Editing a helical minibinder against a MarR family regulator

A protein surface that mixes exposed nonpolar side chains with charged ones poses a chemical problem: a binder has to cover the greasy parts without leaving the nearby polar groups cut off from both water and a partner. The site considered here, on a DNA-binding MarR family transcriptional regulator from Pseudomonadota, is such a surface.

Target sequence: MNTYNPAGTDGDLPQPLAAGEGPARSGRAAEDDIDLLRDSLAYEIKKAQVRSYEVLFGLFGADALSPGRMTALCIIGNQPGINQSALADALRVNRASVVKVIDALQSLGYVERQSIPDDRRSYALAVTPRGREELRRLTALSRRYEDMIAAQLTGRERKTLIRLLAKVAADK

Starting binder, 81 residues: MAKEFFEETLEQLLEIFERMLEKTSNIEKTFEFVYEIAEFEFDQATNDDGDDDDVDELEEVLEDAYEKMQKIYEKAKKRRR

Computed backbone of the complex, before any changes:
């Protein structure tokens, strides 16, 4: 399973798919170490992302929102009136998971659910005044955060990396 | 394969958790922050499969990581007494 894995399983590549190459299986007892991550673009992206979480916490401290909650707050702020289903799609999580994120943000006072006329099963999401203040705080610190993430890059490397990651993400 | 990628992601989270605990003034918030990341990573990893067997495998990996986090957290708590 399979087709979604950004580490690239599904394309019927020899390494991600076919379990059936017997010699590879006979080496499994010695292969507690997973070599599929070597030279993996997806894995390098994930490692950098995890490192950025450490930077985020170091800069924002005890008041830091987790990255999923922070991303959700930003999306709702940019798209007032977004419903739960659209938010779940944007976060790439299922409905039960997005409800947990929304509940957490509502508990912090950052987001509210608004009734939609003639649709009792659906809610529009909006950022509260307190949530807007949090977004301003995130914005005020964003340059410093980005500089800390890129601390080991030259300015040229940073611009190039941003451009290349945007190309990877821009699947049409 | 999704299991192995997710397992490595959680191992990296455990590494940053230890470093964060060395720098933080608030180990409870540090634990909460990393716990929420791990939960969100699991939610993303299980969203695309929809297969109950894959979810069970990923859930085992997540629970193992939570046990390790708890042990690391308890050690940090003792050092602050």
């Amino acid at each position: 399973m399979n087709t979604y894995n950004p580490a690239g399983t599904d394309g019927d590549l020899p390494q991600p798919l076919a379990a059936g190459e017997g010699p590879a299986r006979s080496g499994r007892a010695a292969e507690d170490d997973i070599d599929l991550l070597r030279d993996s673009l997806a894995y390098e992206i994930k490692k950098a992302q995890v490192r950025s979480y450490e930077v985020l916490f170091g800069l924002f401290g005890a008041d830091a929102l987790s990255p999923g909650r922070m991303t959700a707050l930003c999306i709702i702020g940019n798209q007032p009136g977004i419903n739960q289903s659209a938010l779940a799609d944007a976060l790439r999580v299922n409905r039960a998971s997005v409800v947990k994120v929304i509940d957490a943000l509502q508990s912090l006072g950052y987001v509210e659910r608004q009734s939609i006329p003639d649709d009792r099963r659906s809610y529009a999401l909006a950022v509260t005044p307190r949530g807007r203040e949090e977004l301003r705080r995130l914005t005020a610190l964003s340059r410093r955060y980005e500089d800390m993430i890129a601390a080991q890059l030259t300015g040229r490397e940073r611009k190039t990396l941003i451009r290349l990651l945007a190309k990877v993400a821009a699947d049409k | 394969m999704a299991k192995e990628f997710f397992e490595e992601t959680l191992e990296q989270l455990l590494e940053i958790f230890e470093r964060m605990l060395e720098k933080t003034s608030n180990i409870e918030k540090t634990f909460e922050f990393v716990y929420e990341i791990a939960e969100f990573e699991f939610d993303q990893a299980t969203n695309d499969d929809g297969d109950d067997d894959d979810v069970d495998e990923l859930e085992e990996v997540l629970e193992d990581a939570y046990e390790k986090m708890q042990k690391i957290y308890e050690k940090a708590k003792k050092r602050r007494r």

All structures and changes in binding described here were predicted by computation, and none was checked by experiment.

In the starting model, the binder's first helix lay along target residues Y43, K46, V50 and E54. Its second helix ran from target Y53 and F57, past P67, toward the target loop from R92 to N94. Each variant was made from the running best, initially the starting design, and compared with it.

1. One change was made to the binder: F33Y. The predicted outcome for binding was an improvement. On the second helix, F33 had nestled among target Y53, L56, F57 and the stretch from A64 to P67. Tyrosine kept all these contacts except L56 and added a hydrogen bond to the backbone of target Y53. Its hydroxyl probably supplied a polar anchor while the ring went on filling the same space. This variant became the running best.

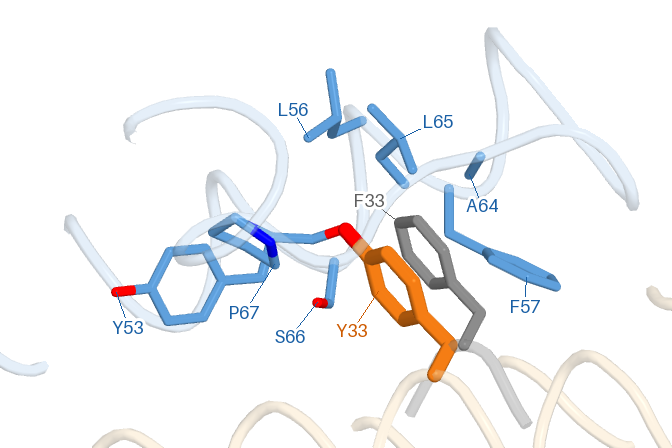
F33Y, with the old side chain in gray, the new one in orange, and target Y53, L56, F57 and A64 to P67 in blue. Dashes in these pictures mark polar contacts in a single prediction; the discussion ignores those that don't recur across predictions.

2. The predicted outcome of T30H/E36Q/E39Q for engagement of the target was a large loss. On the second helix, T30 had touched target F57, while E36 and E39 had formed salt bridges with target R69 and K100. Glutamine has roughly the shape of glutamate but no charge, so weaker attraction is a plausible cause. The variant could not be placed reliably on the target, however, and the effects of its edits could not be separated. It was discarded.

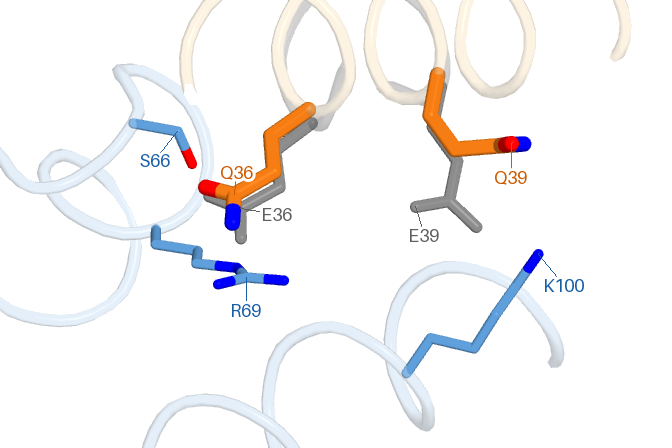
E36Q and E39Q, shown with target S66, R69 and K100.

3. Following F5L/F6R/N47W, the complex was predicted to be less stable. On the first helix, position 5 traded contact with target Q15 for A42 and Y43, and position 6 had no lasting contact before or after. In a binder loop, N47 had hydrogen-bonded to the backbone of target R92 and N94, whereas tryptophan only lay against that segment. The binder shifted, and its D43 gained hydrogen bonds to target N94 but lost a salt bridge to K100. The exchange may have been a poor one, and the edits were dropped.

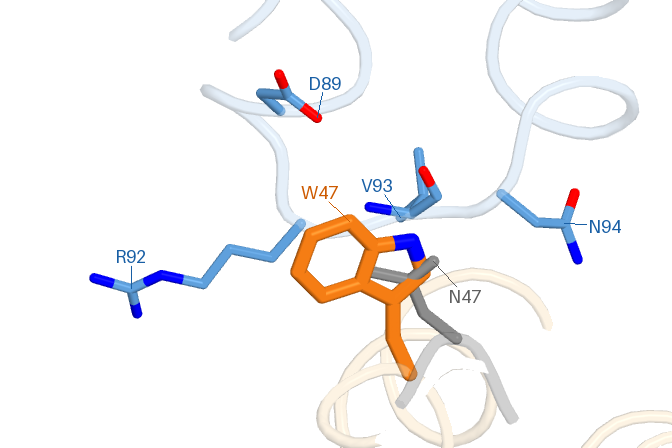
N47W beside target D89, R92, V93 and N94.

4. The binder received E11I/Q12G/E41A, and computed binding declined sharply. Position 11 stayed clear of the target. Q12, on the first helix, had rested against target K47 and V50, but glycine only grazed V50. On the second helix, alanine removed the salt bridge from E41 to target K46. The lost packing, the lost charge pair and glycine's tendency to loosen helices could each have contributed. The running best stood.

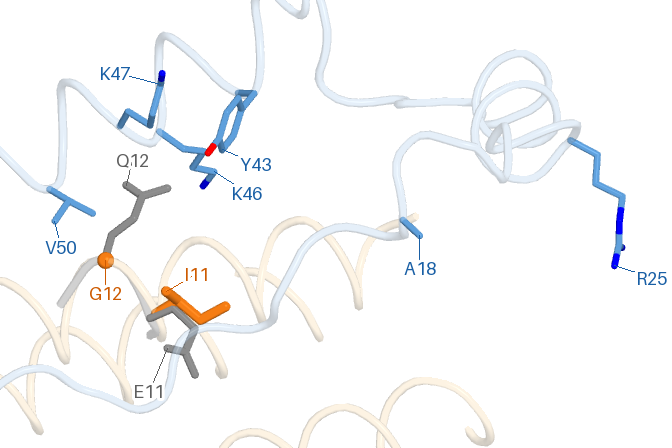
Q12G and E11I, with target residues including Y43, K46, K47 and V50.

5. For E15D/F40H/E41R, the modelled result was a large loss of engagement. Binder E15 had made no persistent contact, but F40, on the second helix, had covered target G68, L91, V93 and V101. Histidine is more polar than that patch would seem to favor, and arginine at position 41 reversed the charge facing target K46. No dependable bound arrangement emerged, so these explanations rest on the old contacts alone. None of the edits was kept.

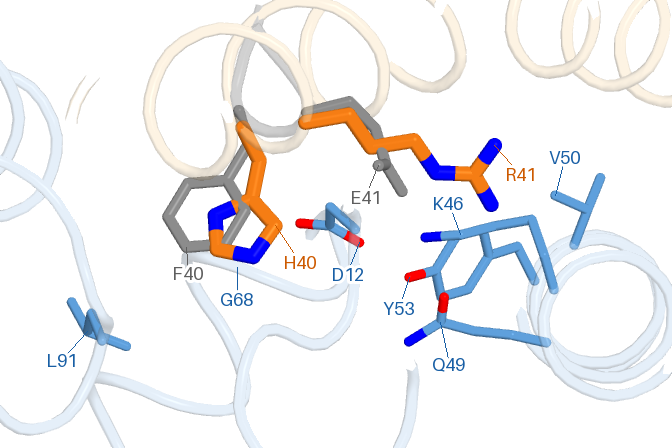
F40H and E41R, with the variant laid onto the earlier design's pose and target residues including K46, Q49, Y53, G68 and L91.

6. Following E36D/N47Y, the complex was predicted to be more stable. The shorter D36 kept the salt bridge to target R69 but gave up a hydrogen bond to S66. Binder Y47 lost the asparagine's backbone hydrogen bonds, stayed against target R92 and V93, and formed a new hydrogen bond to D89. As the binder resettled, its Q12 also bonded to target Y43. The reach of tyrosine's hydroxyl may explain the gain, although neither edit was tested alone. Both were carried into the new running best.

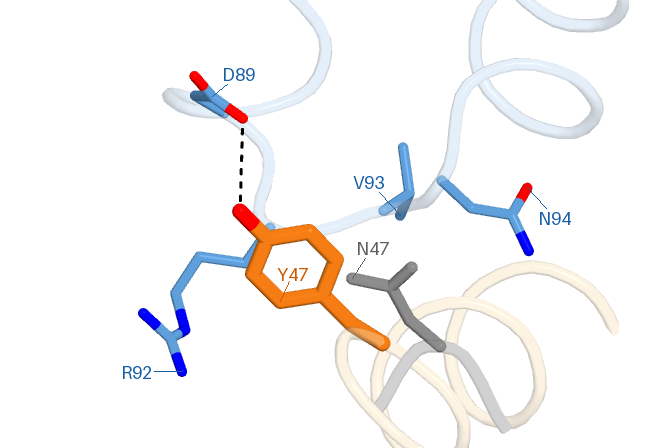
N47Y beside target D89, R92, V93 and N94.

7. The edits Q12R/I37M/E41R were made, and the expected outcome for binding was a steep decline. Binder R12 still touched target V50 but lost contact with K47 and the hydrogen bond to Y43. On the second helix, M37 met target Y53 and P67 as isoleucine had. Binder R41 found a hydrogen bond to target Q49, yet it put a positive charge beside K46 where a salt bridge had been. That repulsion is a likely contributor. The variant was set aside.

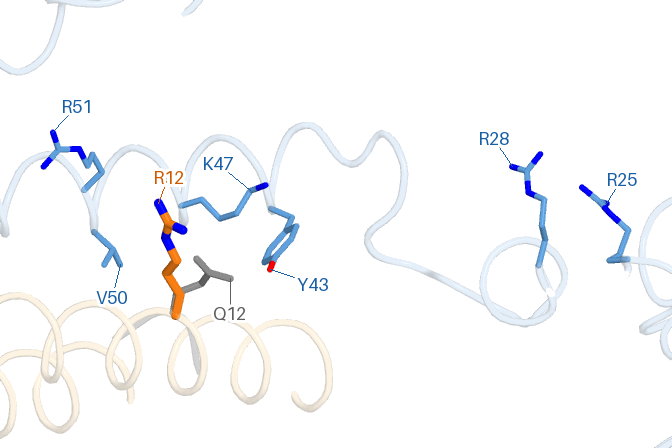
Q12R, with target residues including Y43, K47, V50 and R51.

8. The computed outcome of T24L/Y33F/Q44F for engagement was a large loss. T24, in a binder loop, had only brushed target F57. The other two edits removed second-helix groups that had hydrogen-bonded to the target backbone, Y33 at target Y53 and Q44 at target L91. Phenylalanine can make neither bond, which may account for the result, but the variant's placement was too uncertain to reveal new contacts. The running best was unchanged.

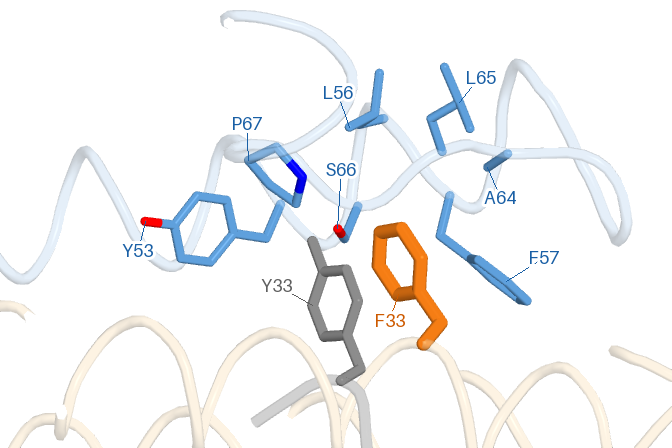
Y33F among target Y53, L56, F57 and A64 to P67.

9. Following F40M, the modelled complex was about equally stable. Of the phenylalanine's contacts with target G68, L91, V93 and V101, methionine kept only G68. The binder also moved, separating its D43 from target K100. The contacts do not explain why this cost so little, though a flexible nonpolar side chain may be an adequate substitute here. The running best retained F40.

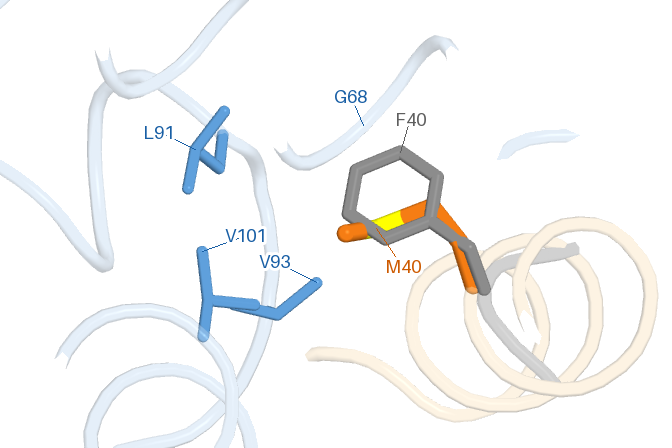
F40M, shown with target G68, L91, V93 and V101.

10. The binder was given D36W/K75F, and predicted binding declined. Position 75, on the third helix, made no lasting contact in either form. Tryptophan at position 36 leaned on target R69 but could not replace the aspartate's salt bridge. In the shifted complex, binder E41 gained a hydrogen bond to target Y53, while binder Q12 lost its bond to target Y43 and binder L13 left target V50. An acid probably suits the arginine better than a bulky ring does. Neither edit was kept.

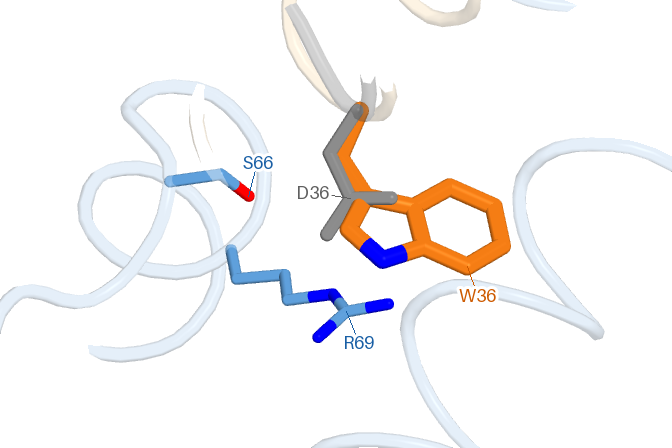
D36W near target S66 and R69, with the old binder laid onto the new pose.

11. The predicted outcome of E8M/Q44E for engagement was essentially no change. On the first helix, M8 kept the contact with target L37 and added Y43. Binder E44 lost the glutamine's hydrogen bond to the backbone of target L91, and the salt bridge from binder D43 to target K100 disappeared. Extra nonpolar contact may have offset the polar losses, or neither may have mattered much. The running best stayed as it was.

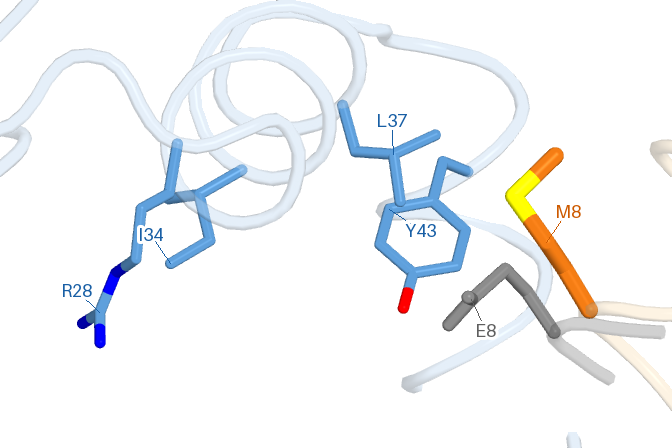
E8M, shown with target R28, I34, L37 and Y43.

12. Following F40N/Y47W, the complex was computed to be less stable. The small, polar N40 hardly reached target V93 and left the rest of the phenylalanine's patch uncovered. Binder W47 remained against target R92 and V93 without bonding to D89, and binder D43 again parted from target K100. Either edit could have been responsible, since each gave up a specific interaction. Both were dropped.

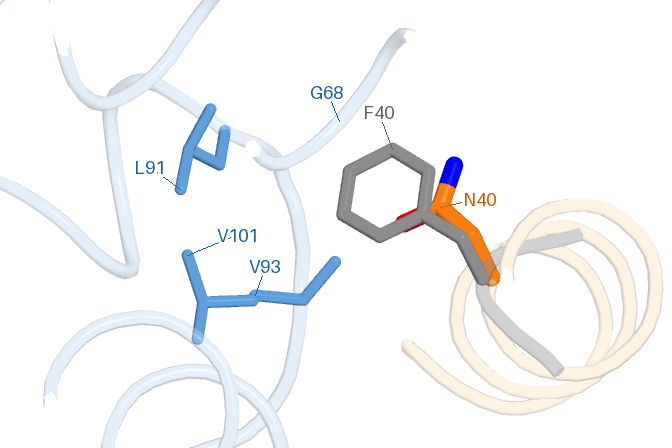
F40N, shown with target G68, L91, V93 and V101.

13. The changes T30S/E41D/Y47F were made, and the modelled outcome for binding was a large decline. Binder S30 scarcely met target F57, D41 kept the salt bridge to target K46, and F47 kept its packing but had no hydroxyl for target D89. The binder shifted, losing its M20 contact with target E54 and its D43 salt bridge with target K100. Several conservative edits apparently added up, although the contacts only partly explain so large an effect. The variant was not carried forward.

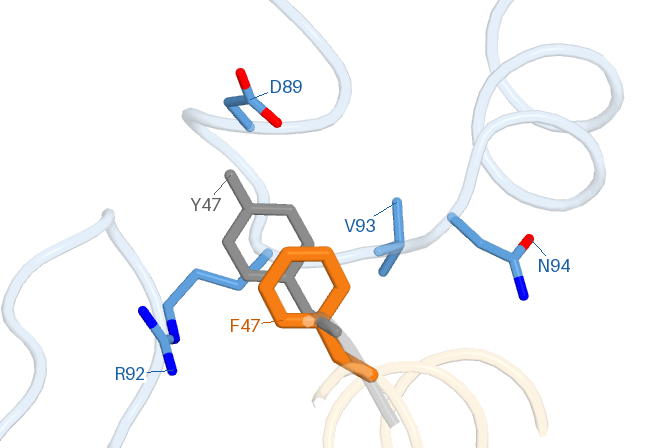
Y47F beside target D89, R92, V93 and N94.

14. For K23H, the expected outcome for engagement was no appreciable change. K23, at the end of the first helix, had only skimmed target E54, and histidine made no consistent contact. There was probably little to lose at this edge of the interface. The running best kept its lysine.

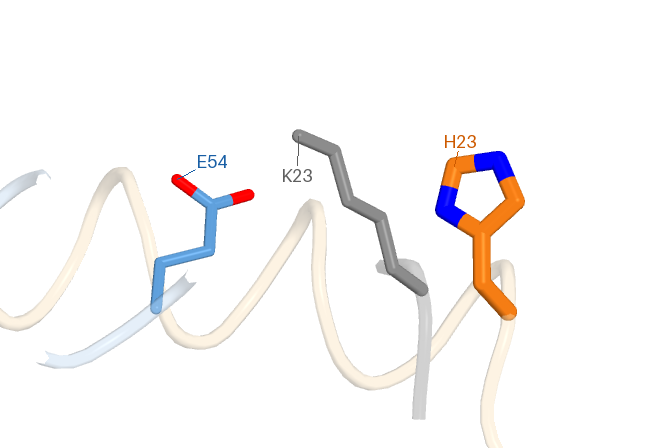
K23H, shown with target E54.

15. Following L13Y/Y33F/Q44E, the complex was predicted to be far less stable. On the first helix, Y13 added target Y53 to the leucine's contact with V50. Binder F33 lost both its hydrogen bond and its packing with target Y53, though it regained L56, and binder E44 lost the bond to target L91. The binder moved, and its D36 gained a hydrogen bond to target S66. The first variant suggests that removing the hydroxyl at position 33 explains part of the loss, and the bulkier Y13 may have added to it. The edits were discarded.

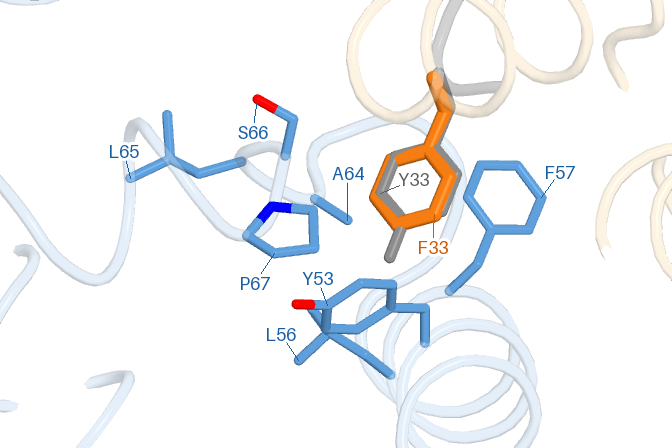
Y33F among target Y53, L56, F57 and A64 to P67, with the old binder laid onto the new pose.

16. The binder received Q12L/T30A/I37T, and the predicted outcome for binding was an improvement. L12 gave up the glutamine's hydrogen bond to target Y43 but nestled against Y43, K46, K47 and V50. Leucine plausibly suits this spot because the lysines' hydrocarbon stems form a nonpolar surface with the ring and the valine. The smaller A30 still touched target F57, and T37 still met target Y53 and P67. As the binder settled, its E41 gained a hydrogen bond to target Y53 and its K29 reached target F57, while its M20 left target E54. No single edit can take the credit, and all three were carried forward.

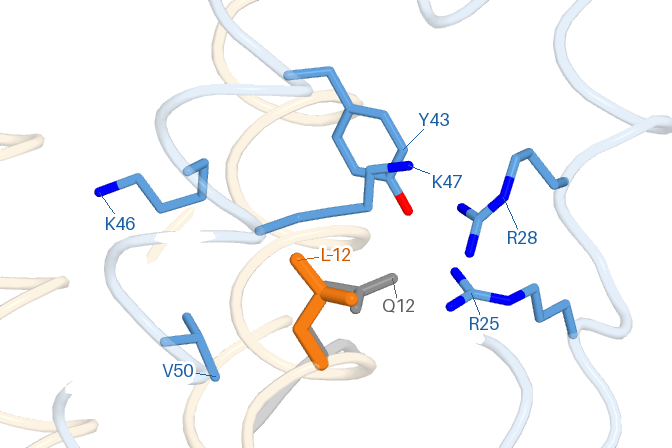
Q12L, with target residues including Y43, K46, K47 and V50.

The best design overall was variant 16, which carried Q12L/T30A/F33Y/E36D/I37T/N47Y and was predicted to bind far better than the start.

Final sequence: MAKEFFEETLELLLEIFERMLEKTSNIEKAFEYVYDTAEFEFDQATYDDGDDDDVDELEEVLEDAYEKMQKIYEKAKKRRR

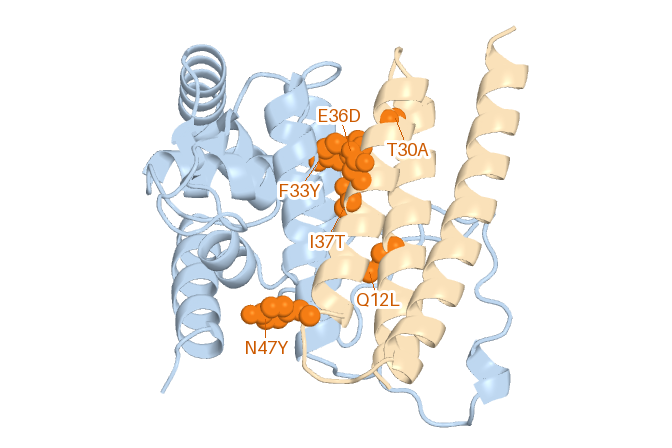
The whole final complex, with the target in pale blue, the binder in pale orange and the side chains that differ from the start as orange spheres.

Against this target, the predictions favor nonpolar packing secured by well-placed polar groups. The clearest preference, supported by a single edit, is tyrosine at binder position 33, where the ring sits by target F57 and P67 and the hydroxyl can reach the Y53 backbone. Combined edits also support tyrosine at position 47, bonded to target D89, and leucine at position 12, against target Y43 and V50. Position 40 appears to need a sizeable nonpolar side chain, either phenylalanine or methionine, while alanine at 30 and threonine at 37 suffice.

The predictions also favor acids facing the target's basic residues: binder E41 opposite target K46, binder D36 or E36 opposite target R69, and binder E39 and D43 opposite target K100. Every variant that replaced E41, even with aspartate, was predicted to bind far worse, though each carried other edits too. On similarly shared evidence, the changes to avoid are neutralizing or reversing the acids at 36, 39 and 41, putting a polar residue at 40 or glycine or arginine at 12, and replacing either interface tyrosine with a ring that lacks its hydroxyl.